Mutations in a nanobody designed against a YcgL domain

The target was the YcgL domain-containing protein I596_163 from Xanthomonadales, possibly only one domain of it. The site comprised a helical stretch around Pro30, Leu31, Glu33 and Gln34, a polar region running from Arg54 to Gln67, and a largely hydrophobic segment from Phe69 to Pro84 that included the acidic Asp78.

Target sequence: MDCFVYKSVRKNDTYIFLRDEEGFDVLPAPLAEQLGELAFVIALQLSPERKLAREDVNVVMRNLHEQGFHLQLPLPDDSFMMGPS

Starting nanobody (VHH): EVQLVESGGGLVQPGGSLRLSCAASGRTFNTVLMGWYRQAPGKGRELVAGINLYLGSIGYADSVKGRFTISRDNAKNTLYLQMNSLRPEDTAVYYCAFRKIVYTPSFLGYEEYWGQGTLVTVSS

This is the structural model for those sequences.
């Protein structure tokens, strides 16, 4: 499965994965507004065997299949930590 | 937007087993964390088991390791907690929770959704 990775110029460490190059039309309007300008990063071939640095490739492929995009936000410091706040 | 409904709680003898279910409805896309939490009388809420979809990992509290197993089905709208070798100290209200990415015209970030809880009582 092909995908195209863009980075938000406005939001730090924020990436959007698309099925089509420059296929920004799939993004919901509120999300596109928050992301602002997008800069192309890389084109990738995704498969169940591919290892990604931050995420499970199967999650990315599922989101691309089901909604047409995958959104990656900065990693929270509190992974698995959901104590009372 | 997202509603979580727990089931499977009840009264069980020490050494017994229960399976908790958490059915999620509504928009569950972009869920990054699914977890079970519990709150015993007079204590704070604590993490029991969690799935971090962002990292692809599963974690357990030390007090339940080897006895509890978190899982979800392939439809990804139901979270389970299999509880074996139950002890009186496992008595608590058990909550499921999801952490999801949320976007609005004025916000992009994480939001947490909680179920109403299901009571587990372990007593002879």
């Amino acid at each position: 499965m092909d995908c195209f990775v863009y980075k938000s110029v406005r939001k730090n460490d924020t990436y959007i994965f698309l099925r089509d190059e420059e296929g920004f039309d799939v993004l919901p309007a509120p999300l596109a507004e928050q992301l602002g300008e997008l800069a192309f990063v890389i084109a990738l071939q995704l498969s169940p065997e591919r290892k990604l640095a931050r995420e499970d490739v199967n999650v990315v492929m599922r989101n691309l299949h089901e909604q047409g995009f995958h959104l990656q936000l900065p990693l929270p410091d509190d992974s698995f930590m959901m104590g009372p706040s | 937007e997202v509603q979580l409904v727990e089931s499977g709680g009840g009264l069980v003898q020490p050494g017994g087993s229960l399976r908790l279910s958490c059915a999620a409805s509504g928009r569950t896309f972009n869920t990054v964390l699914m977890g079970w939490y519990r709150q015993a009388p007079g204590k704070g809420r604590e993490l029991v088991a969690g799935i971090n979809l962002y990292l692809g990992s599963i974690g357990y509290a030390d007090s339940v390791k080897g006895r509890f197993t978190i899982s979800r089905d392939n439809a990804k709208n139901t979270l389970y907690l299999q509880m074996n070798s139950l002890r009186p100290e496992d008595t608590a209200v058990y909550y499921c929770a999801f952490r999801k990415i949320v976007y609005t015209p004025s916000f992009l970030g994480y939001e947490e959704y909680w179920g109403q809880g299901t009571l587990v009582t372990v007593s002879s």

Residues were numbered sequentially along each chain, not by an antibody scheme. All structures and outcomes came from computational prediction, and nothing was measured in the laboratory. Each variant was compared with its parent, the best design up to that point.

(1) The first variant had threonine in place of Ile58, leucine in place of Tyr103 and arginine in place of Pro105. Ile58 had grazed target Phe80, Tyr103 had packed against Pro28 and Leu31, and Pro105 had met Pro30 and made a backbone hydrogen bond to Gln34. The variant was far less likely to bind, by the model. No reliable pose emerged, so no single mutation could be blamed.

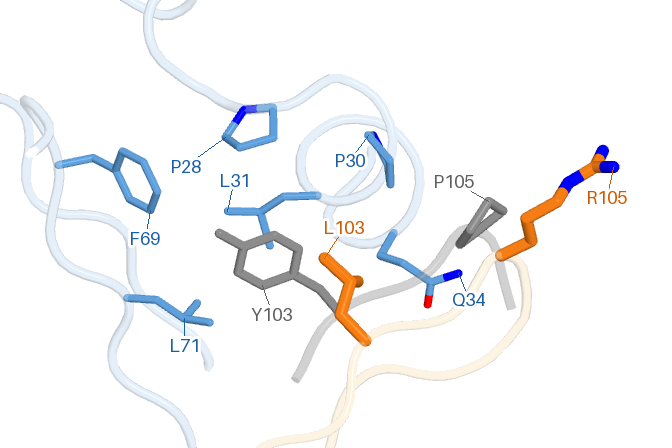
Leucine in place of Tyr103 and arginine in place of Pro105 near target Pro28, Pro30, Leu31 and Gln34, with old side chains gray, new ones orange and target residues blue. Here and below, any dashes link polar atoms that lie close in one sampled model; the description keeps to bonds found in a majority of the models.

(2) Asparagine in place of Tyr54, which had rested on target Glu55, was combined with arginine in place of Pro105. The pair was predicted to improve binding and became the parent. Asn54 formed a backbone hydrogen bond with target Asp56, while Arg105 kept the proline's contacts and added a salt bridge to Glu33. That charge pairing plausibly helped, although binder Glu112 now lay near the like-charged target Asp78.

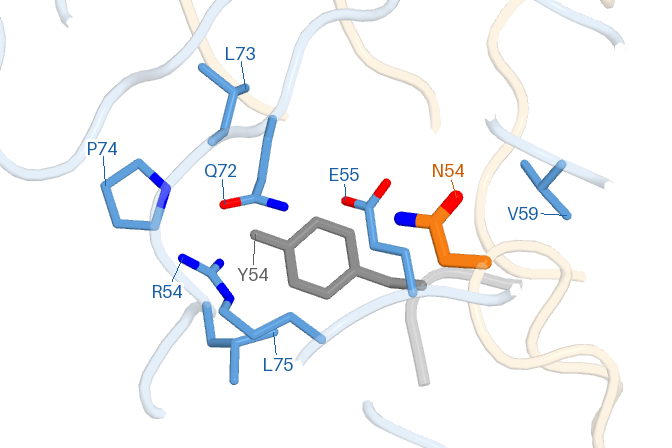
Asparagine in place of Tyr54, near target Arg54, Glu55 and Leu75.

(3) This variant carried isoleucine in place of Phe29, which had lain against target Gln67, and leucine in place of Tyr103, the partner of Pro28 and Leu31. It scored far below the parent and could not be placed with confidence. Suspicion fell on Leu103, shared with variant 1, which may have covered the hydrophobic patch less well than a ring.

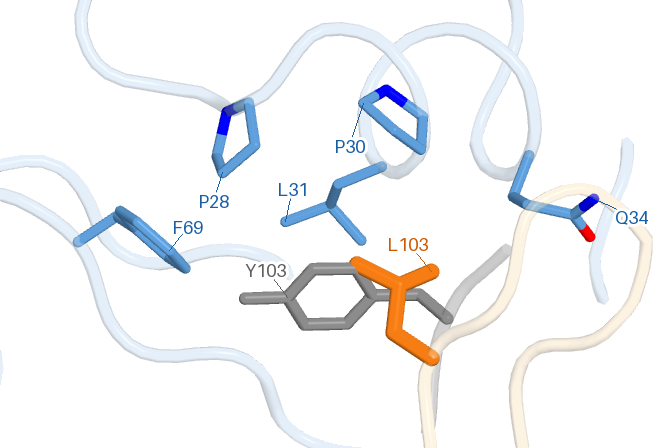
Leucine in place of Tyr103, near target Pro28, Leu31 and Phe69.

(4) Leucine in place of Tyr103 was joined by tyrosine in place of Arg99 and proline in place of Arg105. Arg99 had packed against target Pro76 and Phe80 and paired with Asp78, while Arg105 had paired with Glu33. The combination was predicted to be strongly deleterious. No dependable pose was found, perhaps because two salt bridges were removed along with the Tyr103 ring.

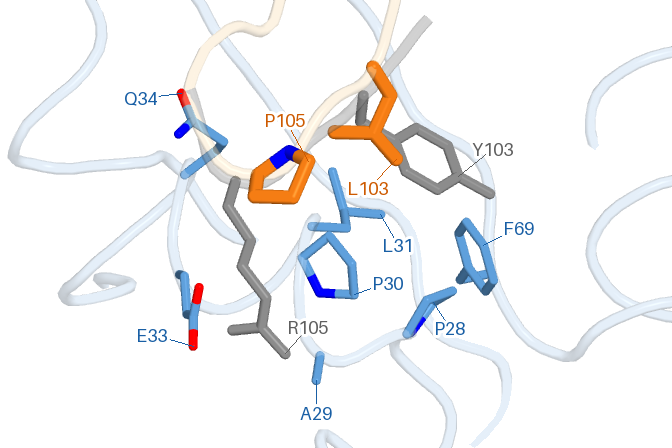
Leucine in place of Tyr103 and proline in place of Arg105, near target Pro28, Leu31 and Glu33.

(5) Tyrosine in place of Phe107, which had only brushed target Gln34, accompanied leucine in place of Tyr103. Binding was predicted to be greatly impaired, and the pose was uncertain. Since the mutation at 107 merely added a hydroxyl at the edge of the interface, Leu103 was the likelier cause.

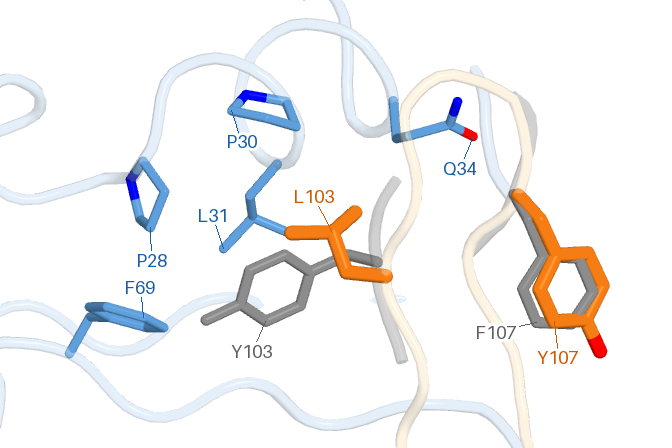
Leucine in place of Tyr103 and tyrosine in place of Phe107, near target Pro28, Leu31 and Gln34.

(6) The mutations were serine in place of Ile51, asparagine in place of Ser106 and alanine in place of Gly109. The old residues had made marginal contact with target Met82, Gln34 and Leu73, respectively. This variant scored far below the parent and had no trustworthy pose. The contacts did not explain this, though losing Ile51, usually buried in nanobodies, may have unsettled CDR2.

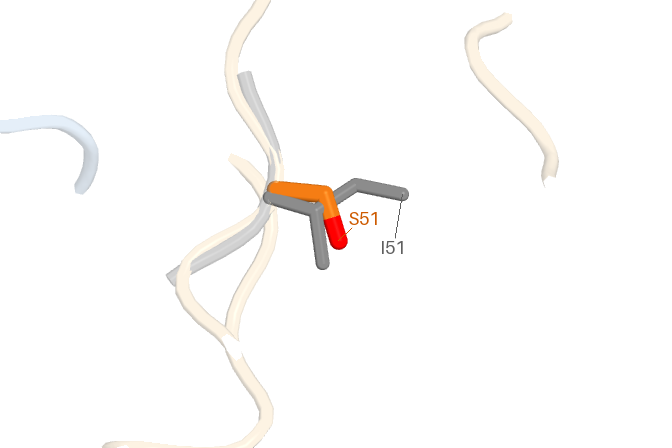
Serine in place of Ile51, laid onto the parent's pose, with no target residue close enough to draw.

(7) Asparagine in place of Phe29 was paired with isoleucine in place of Ala97, at positions touching target Gln67 and Phe80, respectively. The predicted effect was neutral, and the parent was retained. The pose shifted: Asn29 had no stable partner, Ile97 stayed on Phe80, and binder Asn52 reached Met81. The Phe29 contact therefore seemed dispensable, or its loss was offset.

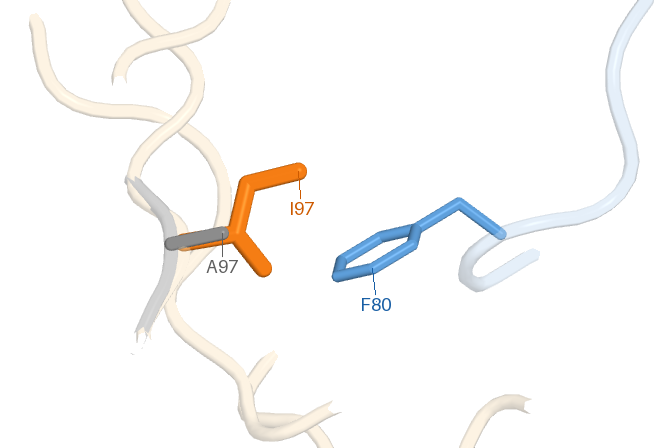
Isoleucine in place of Ala97, beside target Phe80.

(8) This variant had lysine in place of Gly50, isoleucine in place of Leu53 and proline in place of Tyr103. The first two positions had skimmed target Met82 and Val59, and the third had covered Pro28 and Leu31. By the model, binding became much less likely, with no settled pose. Proline may have distorted CDR3 besides removing the ring, or lysine may have crowded the space left by glycine.

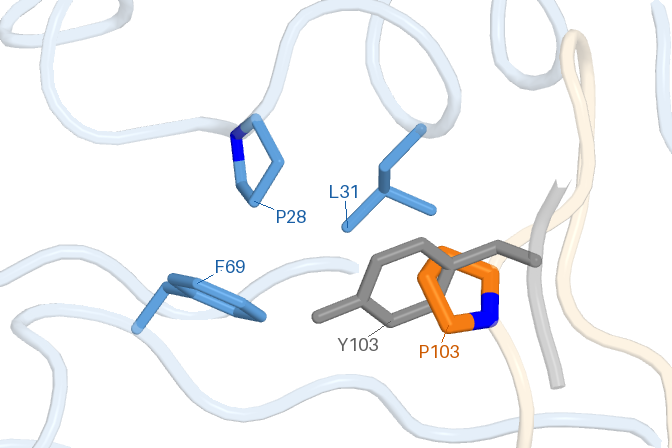
Proline in place of Tyr103, laid onto the parent's pose near target Pro28, Leu31 and Phe69.

(9) Arginine in place of Leu33 came with phenylalanine in place of Ala97 and tryptophan in place of Phe98. Leu33 had packed against target Phe80 and Met82, Ala97 against Phe80, and Phe98 only lightly against Phe80. The variant scored level with the parent, which was kept. Arg33 reached Pro76 and Phe80 and paired with Asp78, Phe97 stayed on Phe80, and Trp98 had no lasting contact. Gains may have been cancelled as binder Leu108 left target Leu31 and binder Arg72 approached the like-charged target Arg62.

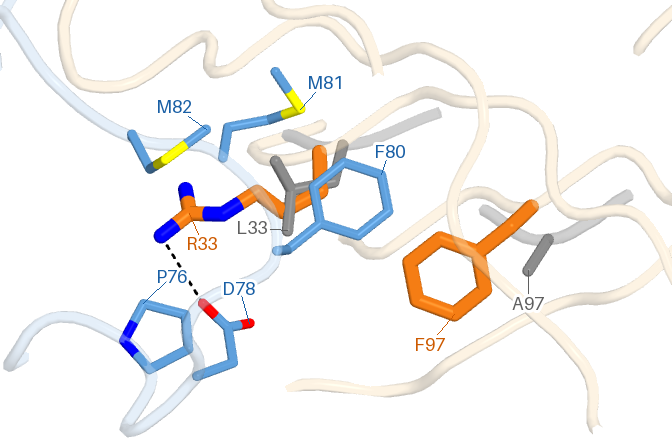
Arginine in place of Leu33 and phenylalanine in place of Ala97, near target Pro76, Asp78 and Phe80.

(10) Tyrosine in place of Thr104, which had grazed target Pro30 and Gln34, was tested with glycine in place of Arg105, the partner of Glu33. A severe impairment of binding was predicted, without a credible pose. Glycine removed the salt bridge and may have loosened the loop, but the bulky tyrosine could also have been responsible.

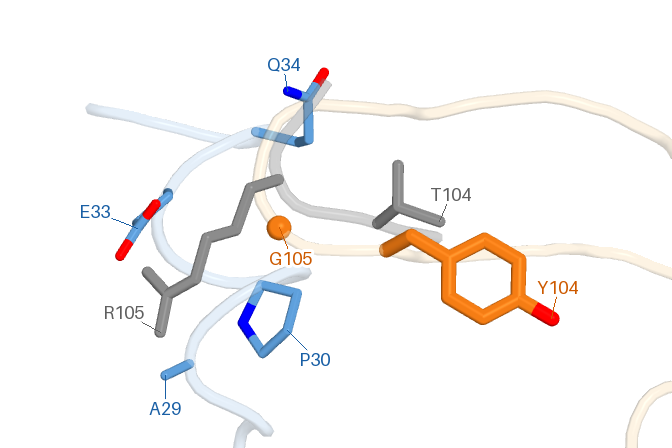
Glycine in place of Arg105 and tyrosine in place of Thr104, laid onto the parent's pose near target Pro30, Glu33 and Gln34.

(11) The mutations were alanine in place of Leu33, serine in place of Gly56 and threonine in place of Ile58. Only Leu33 had held steady contacts, with target Phe80 and Met82. The set was predicted to be beneficial and was carried forward. Ala33 packed against Met81, Ser56 hydrogen-bonded to target Asp56, and Thr58 had no steady partner. The smaller side chain at 33 may have let the target's methionine segment settle differently, while the serine hydroxyl suited the polar loop.

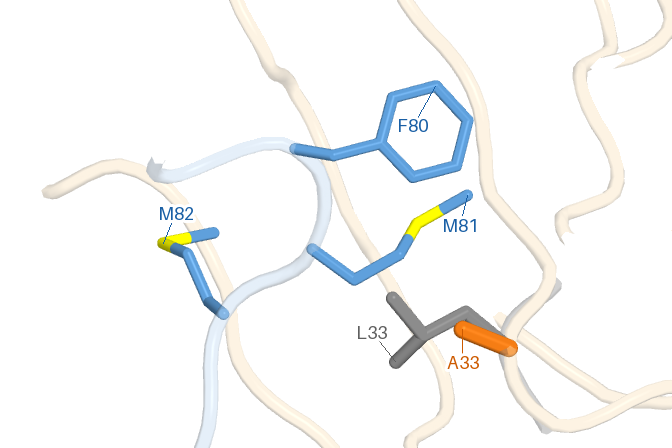
Alanine in place of Leu33, near target Phe80, Met81 and Met82.

(12) Phenylalanine in place of Asn30 was combined with proline in place of Thr104. Both old residues had made faint contacts, the first with target Gln67 and the second with Pro30 and Gln34. The variant was much less likely to bind, by the model, and its pose was unresolved. Proline may have strained the backbone between binder Tyr103 and Arg105, or the ring may have fitted poorly beside the polar Gln67.

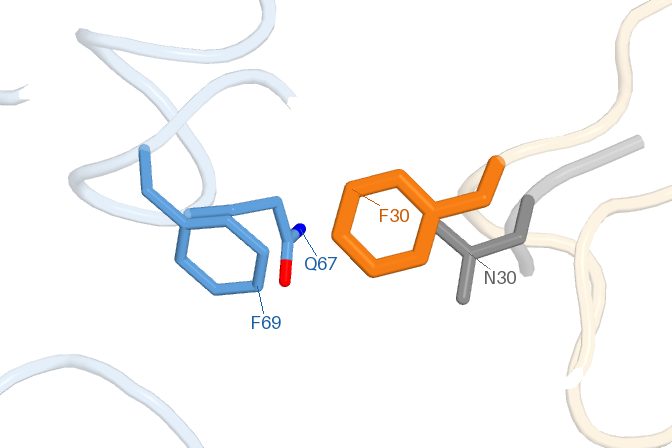
Phenylalanine in place of Asn30, near target Gln67 and Phe69.

(13) This variant had leucine in place of Asn30, asparagine in place of Ser56 and isoleucine in place of Leu108. Asn30 had brushed target Gln67, Ser56 had hydrogen-bonded to Asp56, and Leu108 had packed against Leu31, Gln34 and Leu73. It scored below the parent. Leu30 remained marginal, Asn56 touched target Asp56 without the hydrogen bond, and Ile108 exchanged Leu31 for Lys11 and Leu71. Either lost interaction could have contributed.

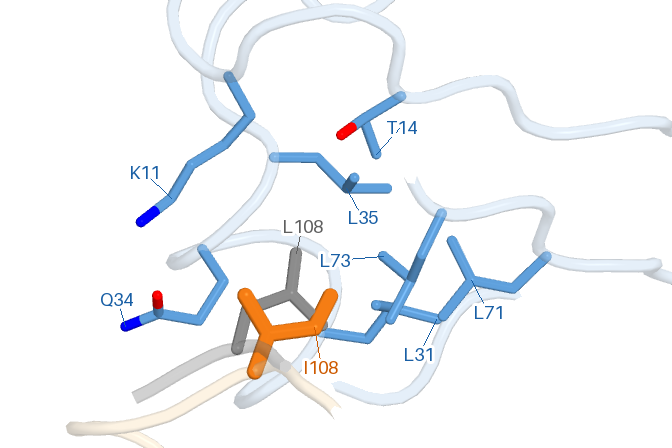
Isoleucine in place of Leu108, near target Lys11, Leu31, Gln34, Leu71 and Leu73.

(14) Tyrosine in place of Phe98 accompanied tryptophan in place of Gly109, at positions that had just reached target Phe80 and Leu73, respectively. The mutations were predicted to improve binding, and the variant became the parent. Tyr98 remained peripheral, whereas Trp109 packed against Leu73, Pro74 and Pro76, a nonpolar surface that an indole could cover and that probably accounted for the gain. Binder Asn30 gained a hydrogen bond to Gln67, binder Tyr37 moved its hydrogen bond from the backbone of Phe80 to that of Met81, and the earlier CDR2 bonds to target Asp56 gave way to a different arrangement.

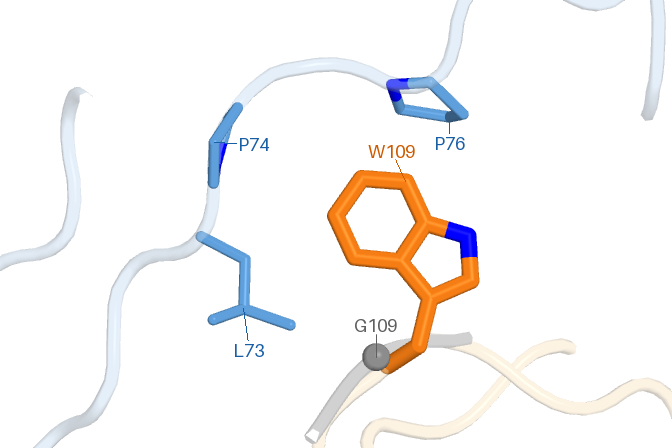
Tryptophan in place of Gly109, near target Leu73, Pro74 and Pro76.

(15) The mutations were methionine in place of Asn54, leucine in place of Ile101 and glutamine in place of Ser106. Asn54 had hydrogen-bonded to target Arg54 and touched Leu75, Ile101 had packed against Leu71 and Leu73, and Ser106 had skimmed Gln34. The predicted effect was strongly deleterious, and no reliable pose was obtained. Methionine lacked asparagine's hydrogen-bonding amide, and leucine's different branching may have spoiled the fit at 101.

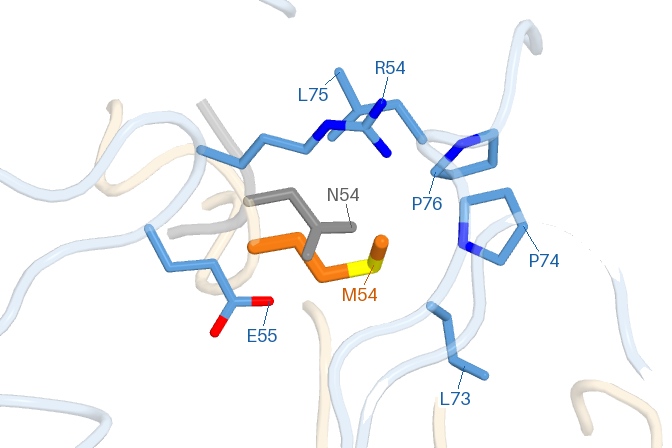
Methionine in place of Asn54, near target Arg54, Glu55 and Leu75.

(16) Glutamate in place of Ser56 was paired with tyrosine in place of Arg99. Ser56 had bonded to the backbone of target Arg54 and Asp56, and Arg99 had engaged Pro76, Asp78 and Phe80. The variant scored far below the parent, with no convincing pose. Both mutations plausibly worsened the charge match, one bringing an acid toward target Glu55 and Asp56 and the other removing the salt bridge to Asp78.

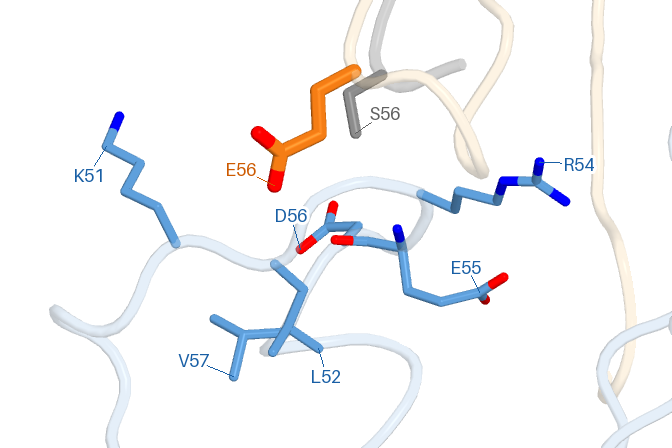
Glutamate in place of Ser56, near target Arg54, Glu55 and Asp56.

(17) This variant carried asparagine in place of Phe29, phenylalanine in place of Tyr103 and tryptophan in place of Tyr110. Phe29 had touched target Gln67 and Tyr103 had covered Pro28 and Leu31, while Tyr110 had packed against Leu73 and Pro76 and bonded to the backbone of Leu73 and Pro74. Binding was predicted to be greatly impaired. Asn29 lost its contact, Phe103 kept both partners, and Trp110 lost only the bond to Leu73. Elsewhere, binder Tyr37 lost its bond to Met81, and CDR2 traded contacts at target Arg54 and Val59 for bonds to Asp56. Since Asn29 had been tolerated in variant 7, the missing tyrosine hydroxyls were the likelier cause, though the contacts did not fully explain so large a drop.

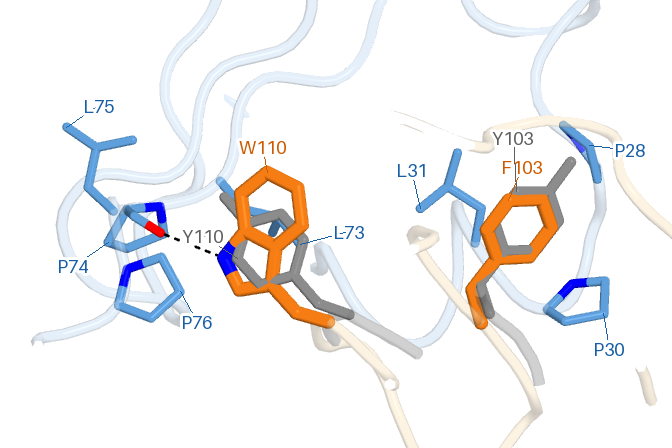
Tryptophan in place of Tyr110 and phenylalanine in place of Tyr103, near target Pro28, Leu31, Leu73 and Pro74.

The best design was variant 14, which had accumulated Ala33, Asn54, Ser56, Thr58, Tyr98, Arg105 and Trp109. It was far more likely to bind than the starting nanobody, by the model, although its interface was predicted with only moderate confidence.

Final sequence: EVQLVESGGGLVQPGGSLRLSCAASGRTFNTVAMGWYRQAPGKGRELVAGINLNLSSTGYADSVKGRFTISRDNAKNTLYLQMNSLRPEDTAVYYCAYRKIVYTRSFLWYEEYWGQGTLVTVSS

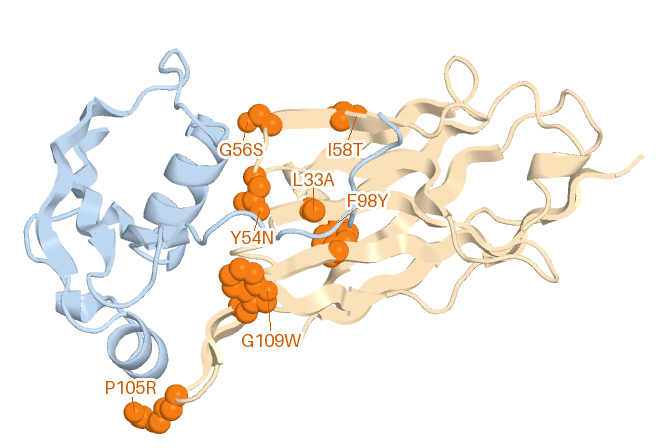
The final complex, with the target pale blue, the binder pale orange and side chains that differ from the start as orange spheres.

Overall, the predictions favored a CDR3 that covered the target's hydrophobic surface: Tyr103 on Pro28 and Leu31, and Ile101, Leu108, Trp109 and Tyr110 around Leu73, with Tyr110 also bonding to the backbone. They favored arginines at binder positions 99 and 105, opposite target Asp78 and Glu33, and compact polar residues at 54 and 56, facing the Arg54 to Asp56 loop. Binder Ala33, Tyr37, Leu47 and Ala97 accommodated target Phe80 to Met82, where added bulk at 97 brought no predicted gain. The predictions disfavored replacing Tyr103 or Thr104, removing either arginine, and placing an acid at 56. Because every variant combined mutations, these preferences remained inferences, with the case for keeping Tyr103 the most often repeated.